The target is a bacterial metal-sulfur cluster assembly factor, possibly a single domain of it. The site spans a loop, the helix that follows it and the edge of a neighbouring sheet.

Target sequence: MANPTSEVIYDALTAVMDPELNLNIVDLGLIYDVKVDEKNEAHVIMTLTSMGCPMGQSIAKDVEQATLGIEGVKDVLVEVTFEPPWNMNMMSDFAKDALGIN

Starting design, a 91-residue minibinder: SPSPRAILEEYRRFVRIMVEAVRDLLERARRKANSGKDWVQRAYAKQHAWLIYELNVLIEAVREARERDPEHAADYEEFERTLRELLELLR

Backbone model:
């Protein structure tokens, strides 16, 4: 069986979309870190653009499902944090262009 | 601007999301209760606190939406009741 890497997980997470911005969450800079341990259990540390929006729970669920769908991943813990707070400089150049920030 | 029915359905979706989020947290926390990893317990505590925060924000939003839309008051009352039940589960 393949041993999943953080890079494989990051790539899979490009399929997870923010429904308000219609951009994937990796381009939005919402994924702070991805770790996979020796038991192939993943830990995804992410943020959201806003703390009080219920859609954030839906996005976190999508992250969980996308990560669990990768061959070899045994379990995942998705941790949502607001430290450090997200800011627009965390977005990729593509996302900034799409939102008209550049 | 969205219609009153569109706003109602958006809040219905939010309530559904919160029901699933609370259920999922409680199930995962029970399954991982004896993991022995401090950071896992701290992460669940953080998610628990975040859920309580979101539930309180949403309850207030639902109460305000009810005031603006008397035609659907019964639906918003049911939403609030459900959200308050979720808060009780997290105590």
């Amino acid at each position: 069986m393949a041993n999943p890497t953080s890079e494989v997980i990051y790539d899979a997470l490009t399929a997870v979309m923010d429904p308000e911005l219609n951009l994937n969450i990796v381009d939005l800079g919402l994924i702070y870190d991805v770790k996979v341990d020796e038991k192939n259990e993943a830990h995804v540390i992410m943020t959201l653009t806003s703390m009080g929006c219920p859609m954030g729970q839906s996005i976190a669920k999508d992250v969980e499902q996308a990560t669990l769908g990768i061959e070899g991943v045994k379990d995942v813990l998705v941790e949502v944090t607001f430290e450090p707070p997200w800011n627009m400089n965390m977005m990729s150049d593509f996302a900034k262009d799409a939102l008209g920030i550049n | 601007s969205p219609s009153p029915r569109a706003i109602l359905e958006e809040y219905r979706r939010f309530v559904r999301i919160m029901v699933e989020a609370v259920r999922d947290l409680l199930e995962r926390a029970r399954r991982k209760a004896n993991s022995g990893k401090d950071w896992v317990q701290r992460a669940y505590a953080k998610q628990h606190a975040w859920l309580i925060y979101e539930l309180n924000v949403l309850i207030e939003a639902v109460r305000e939406a009810r005031e603006r839309d008397p035609e659907h008051a019964a639906d918003y009352e049911e939403f609030e009741r459900t959200l308050r039940e979720l808060l009780e589960l997290l105590r």

The binder's first helix lies along the target's helical stretch from Pro54 to Glu64. Its second helix crosses target strand residues His43 and Leu77 to Val80 and reaches the loop at Met51. All structures and outcomes here are a model's predictions, and none comes from a laboratory measurement.

The first step combines Asp24→Lys, Ala43→Leu and Trp50→Ile. Binder Asp24 forms a salt bridge with target Lys61, and Ala43 rests on target Leu77 and Glu79. Trp50 fits among target Leu48, Gly56, Gln57, Val80 and Phe82, hydrogen-bonding to the Met51 backbone. The variant ranks far worse, and no reliable pose emerges. Isoleucine lacks the indole's breadth and hydrogen-bond donor, and Lys24 may repel Lys61, but the effects cannot be separated.

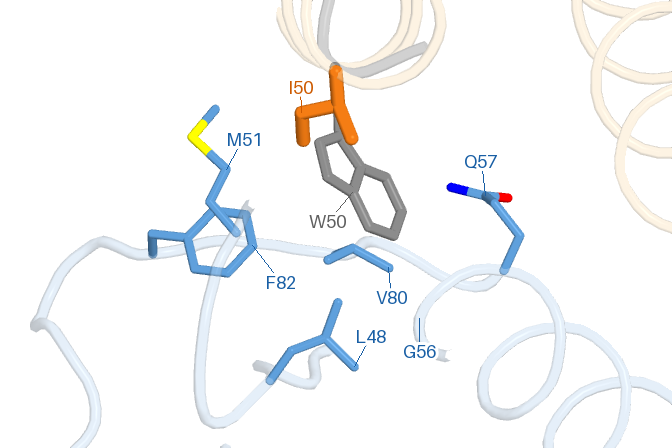
Trp50→Ile near target Leu48, Met51, Gly56, Gln57, Val80 and Phe82, with the old side chain gray, the new one orange and target residues blue. In every panel, a dashed line is a polar contact in that particular model; some don't hold up in repeat predictions, and the text doesn't count them.

Step 2 makes Phe14→Tyr, Met18→Leu and Arg28→Lys. Binder Phe14 covers target Pro54 and Met55, and Met18 touches Pro54. Arg28 lies against target Glu64, pairs with its charge and hydrogen-bonds to the Val76 backbone. The predicted gain is large, and all three are carried forward. Tyr14 and Leu18 keep the same nonpolar partners, while Lys28 retains only the salt bridge. Binder Gln47 switches its hydrogen bond from the target's Val80 backbone to Gln57. These contacts neither explain the gain nor single out a substitution.

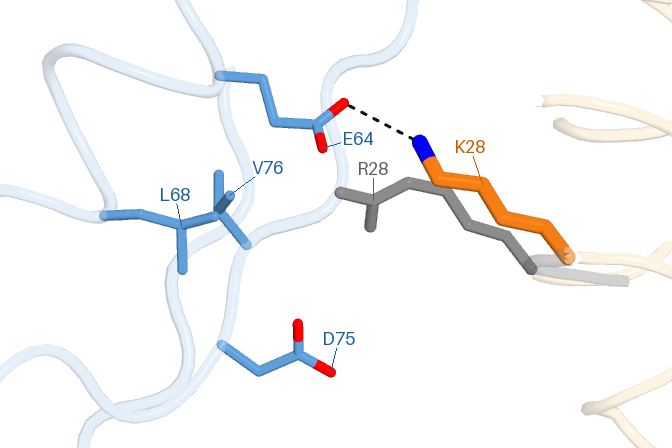
Arg28→Lys beside target Glu64, Leu68, Asp75 and Val76.

Step 3 is Ala21→Thr, at a first-helix position that sits against target Gln57. It comes out far behind the best design so far in the prediction, which cannot place the binder with confidence. Threonine is polar, branches close to the backbone and suits helices less well than alanine, any of which could disturb this close approach.

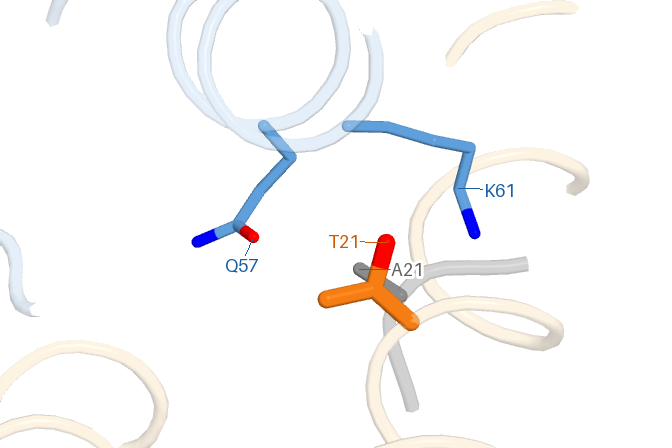
Ala21→Thr with target Gln57 and Lys61.

Next come Ala21→Ser, Ala43→Ile and Glu54→Trp. Binder Ala21 touches target Gln57, Ala43 faces Leu77 and Glu79, and Glu54 both leans on Gln57 and hydrogen-bonds to it. The result is a large predicted loss, without a dependable pose. Serine again puts a hydroxyl at position 21, and tryptophan removes the acid that accepts the hydrogen bond. Either could matter, as could the branched isoleucine.

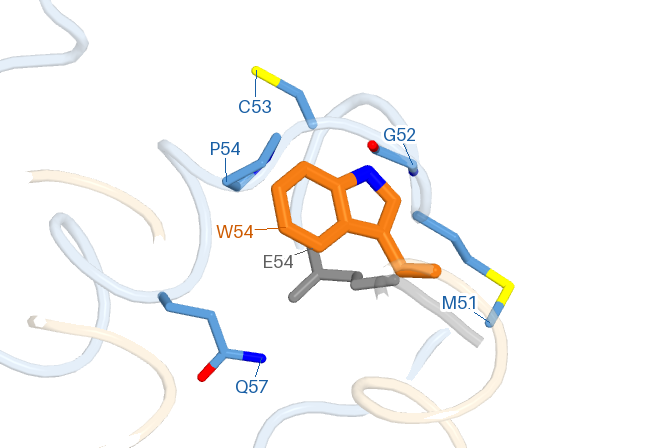
Glu54→Trp laid onto the earlier design's pose, near target Met51, Gly52, Cys53, Pro54 and Gln57.

Step 5 tests Ala43→Tyr alone, replacing the binder's methyl group over target Leu77 and Glu79. It ranks far worse. Tyrosine keeps both neighbours and adds a hydrogen bond to the target's Val78 backbone, while binder Gln47 loses its bond to Gln57. That trade does not clearly account for so large a drop, and it shows that a new hydrogen bond need not improve a design.

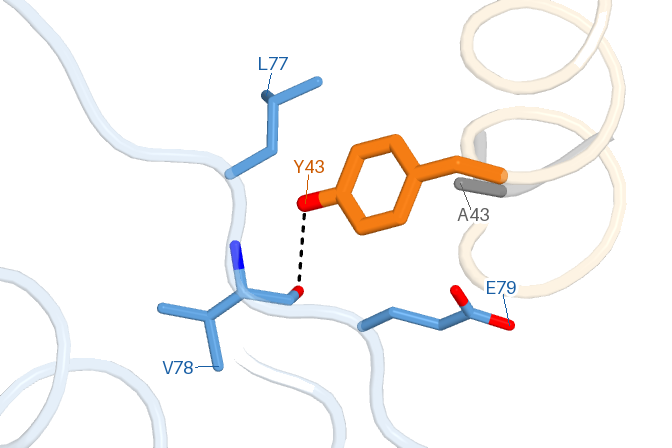
Ala43→Tyr over target Leu77, Val78 and Glu79.

In step 6, Trp39→Phe changes a second-helix residue that spans target His43 and Leu77. This variant is predicted to bind much more weakly. Phenylalanine still meets Leu77 but no longer His43, and binder Val40 also comes off Leu77. The larger indole is probably needed to cover both strand residues at once.

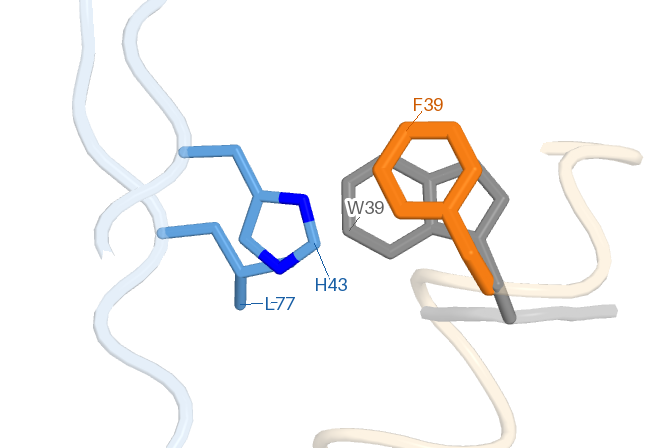
Trp39→Phe against target His43 and Leu77.

Step 7, Lys37→Arg, alters a binder loop residue with no lasting target contact. The ranking is essentially unchanged, and lysine stays. Arginine does form salt bridges with the target's Asp37 and Glu41. Such pairs at the rim are likely exposed to water, where they may gain little over leaving the charges solvated.

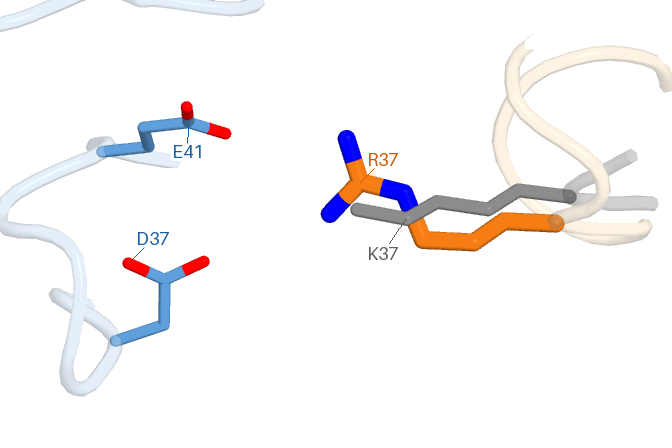
Lys37→Arg near target Asp37 and Glu41.

Step 8 returns to the binder alanine over target Leu77 and Glu79 with Ala43→Trp. It comes out ahead in the prediction and becomes the best design so far. Trp43 lies across both residues and hydrogen-bonds to the Val78 backbone. Binder Gln47 moves its bond from Gln57 back to the Val80 backbone, and new salt bridges join binder Arg31 to target Asp75 and binder Lys32 to target Glu41. Binder Val40 and Leu51 lose contact with Leu77 and Gln57, respectively. Tyrosine reached Val78 too, so that bond cannot be the whole explanation. The indole's shape may seat the binder better along the sheet edge.

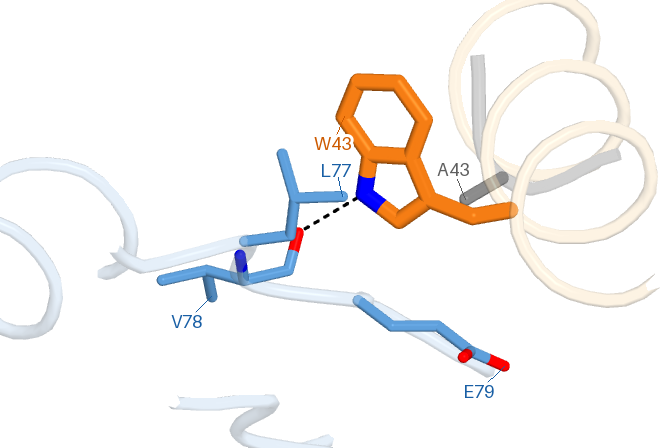
Ala43→Trp over target Leu77, Val78 and Glu79.

Step 9 is Lys28→Met. The binder lysine pairs with target Glu64, though it also lies near the like charge of Lys61. A large predicted loss follows, and the binder's placement becomes uncertain. Methionine is similar in length but neutral. Since both arginine and lysine reach Glu64 from here, that attraction probably matters more than any repulsion from Lys61.

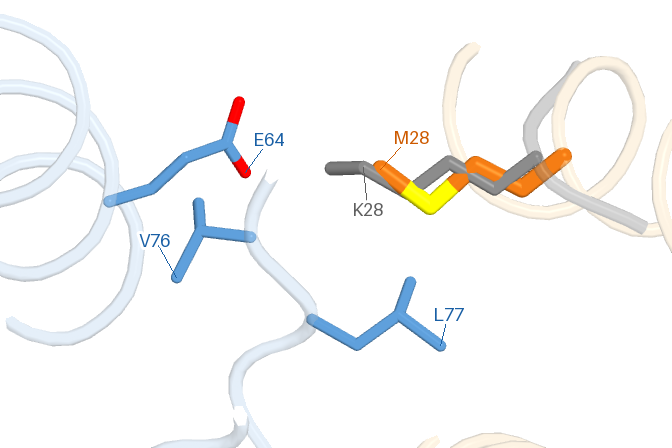
Lys28→Met laid onto the earlier design's pose, with target Glu64, Val76 and Leu77.

With Ala21→Phe, step 10 puts a ring where the binder's methyl group meets target Gln57. The variant ranks worse. Phe21 touches Gln57 and Ala60, binder Leu18 and Leu51 pick up Gln57, and binder Glu54 reaches Gly52. However, binder Ile17 and Leu18 leave target Pro54, and Tyr14 leaves Met55. The ring seems to shift the first helix off that nonpolar patch. It fares less badly than the smaller threonine did, so size is not the only consideration here.

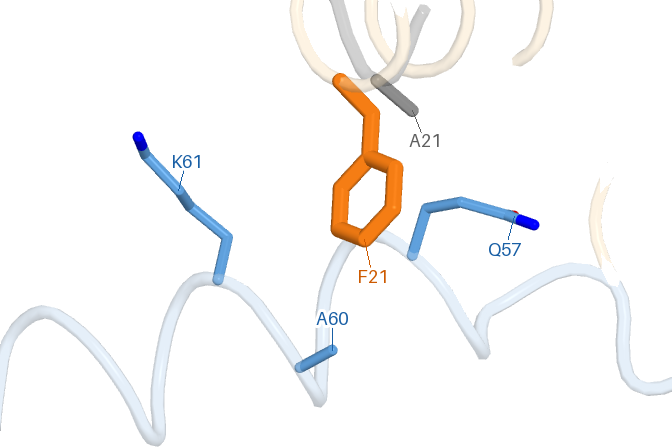
Ala21→Phe among target Gln57, Ala60 and Lys61.

Step 11, Trp39→Asn, replaces the binder indole that covers target His43 and Leu77. It falls far behind in the prediction, with no trustworthy pose to inspect. A short polar amide offers little surface to either residue, which agrees with the phenylalanine result in suggesting that this position needs a broad ring system.

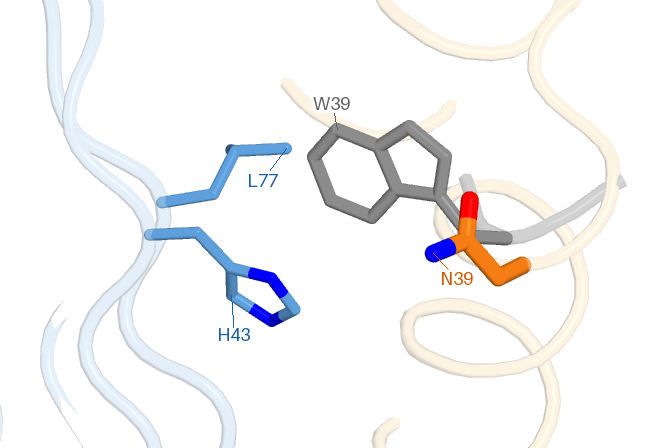
Trp39→Asn laid onto the earlier design's pose, beside target His43 and Leu77.

Step 12 groups Lys32→Arg, Lys46→Leu and Glu54→Phe. Binder Lys32 bridges to target Glu41 and Asp75 and touches Leu77, Lys46 lies along Glu79 in a salt bridge, and Glu54 hydrogen-bonds to Gln57. Together they are predicted to bind far more weakly. Arg32 keeps Asp75 and Leu77 but loses Glu41, and Leu46 touches Glu79 without balancing its charge. Phe54 leaves Gln57 for target Gly52 and Pro54, while binder Ile17 and Leu18 lose Pro54 and Tyr14 loses Met55. The lost polar pairings and the disturbed first helix may both contribute.

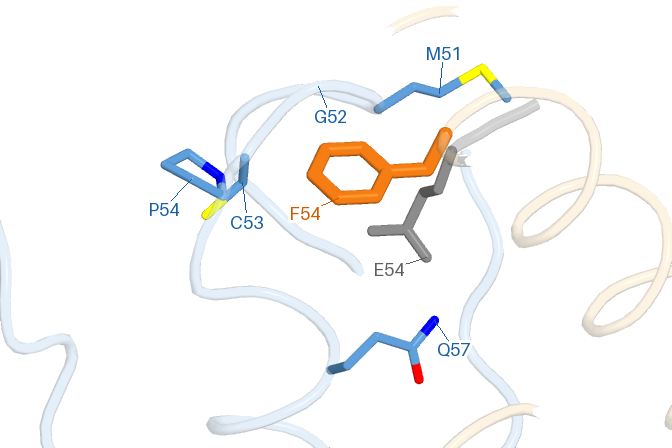
Glu54→Phe near target Met51, Gly52, Cys53, Pro54 and Gln57.

Step 13 makes Tyr14→Ile, Ile17→Ser and Leu18→Ala. All three binder residues surround target Pro54, with Tyr14 also on Met55 and Ile17 on Gln57. The design ranks far worse. Ile14 and Ala18 make no persistent contact, and Ser17 only grazes Gln57. Binder Asp24 loses its salt bridge to Lys61 and Tyr53 comes off Gly52, although Leu51 gains Gln57. Uncovering the Pro54 and Met55 patch is the likely cost, though each substitution's share is unknown.

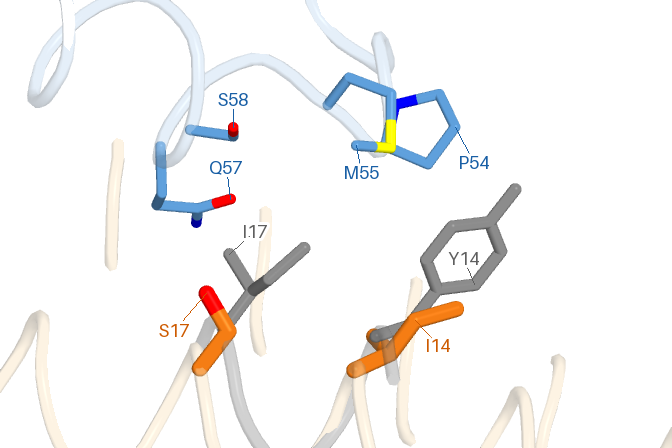
Ile17→Ser and Tyr14→Ile facing target Pro54, Met55, Gln57 and Ser58.

Step 14, Arg13→Phe, concerns a first-helix residue that just brushes target Met55. The prediction comes out about level, so arginine is retained. Phenylalanine does settle against Met55, ordinarily a good partner for an aromatic ring. With Tyr14 already there, extra cover may add little.

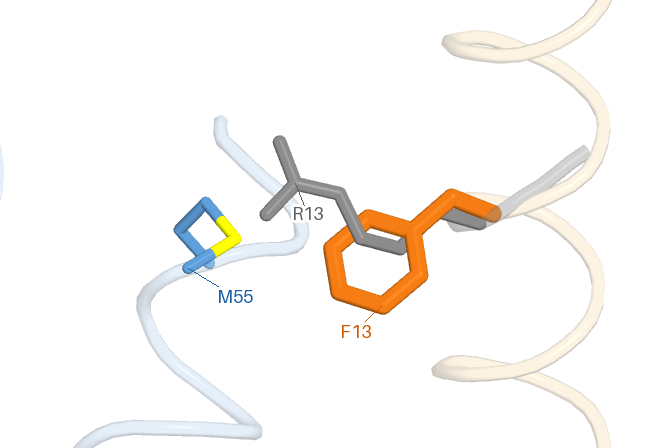
Arg13→Phe next to target Met55.

Step 15 tries Arg13→Val at the same glancing contact with target Met55. It ranks about the same and is not carried forward. Valine has no regular contact with the target. As neither adding nor removing contact makes an appreciable difference, binder position 13 appears peripheral.

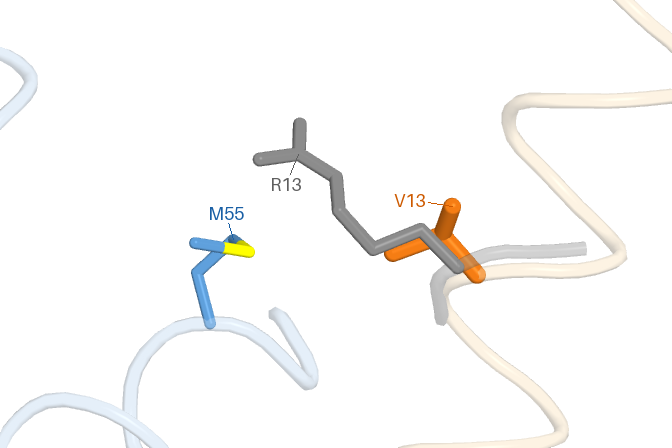
Arg13→Val next to target Met55.

Step 16 joins Tyr14→Gln, Asp24→Leu and Arg31→Glu. Binder Tyr14 covers target Pro54 and Met55, Asp24 pairs with Lys61 while sitting near the like-charged Glu64, and Arg31 pairs with Asp75. The predicted loss is large, and the model finds no convincing pose. The variant gives up an aromatic ring, removes the partner for Lys61 and sets an acid near Asp75. Any of these could be responsible.

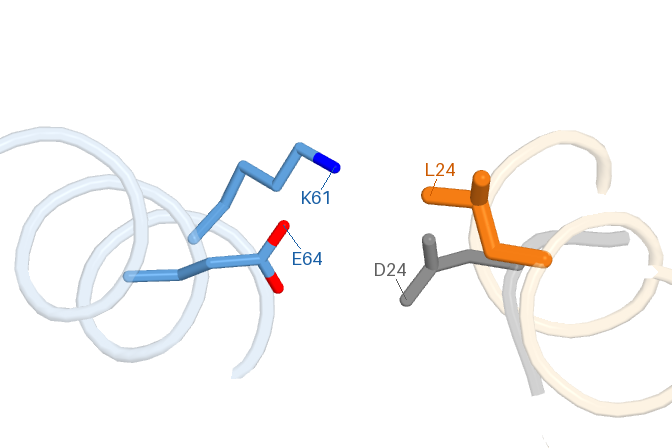
Asp24→Leu laid onto the earlier design's pose, with target Lys61 and Glu64.

The best design overall is the one from step 8, carrying Phe14→Tyr, Met18→Leu, Arg28→Lys and Ala43→Trp. It ranks far better than the starting design, and its interface is predicted with confidence.

Final sequence: SPSPRAILEEYRRYVRILVEAVRDLLEKARRKANSGKDWVQRWYAKQHAWLIYELNVLIEAVREARERDPEHAADYEEFERTLRELLELLR

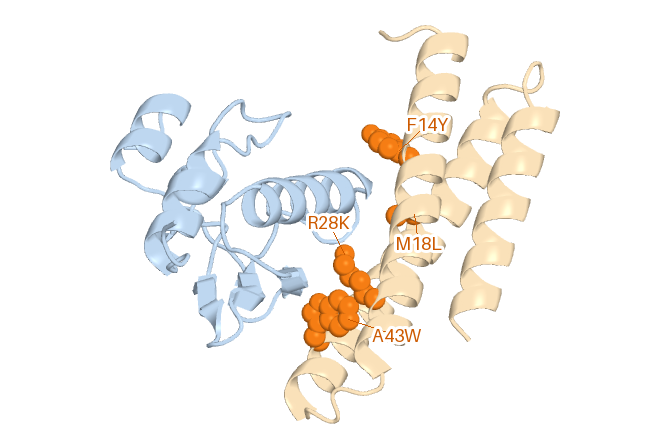
The whole final complex, with the target pale blue, the binder pale orange and the side chains that differ from the start as orange spheres.

On the target's helix, the predictions favor substantial, largely nonpolar side chains around Pro54 and Met55, supplied by binder Tyr14, Ile17 and Leu18, with alanine at 21 against Gln57. Along the sheet they favor tryptophan at binder positions 39 and 43, covering target His43, Leu77 and Glu79, while binder Gln47 bonds to the Val80 backbone. Binder Trp50 occupies the space by target Leu48, Val80 and Phe82, with Tyr53 on Met51 and Glu54 bonded to Gln57, although Trp50 and Glu54 are only ever changed in combination with other residues.

The predictions also favor complementary charges: positive side chains at binder positions 28, 31, 32 and 46 facing target Glu64, Asp75, Glu41 and Glu79, and an acid at 24 facing Lys61. Among these, only the charge at 28 is removed in isolation. They argue against threonine or phenylalanine at 21, a smaller residue at 39, tyrosine at 43, a neutral residue at 28, and combinations that uncover Pro54. Added contacts from binder positions 13 and 37 bring no clear predicted benefit.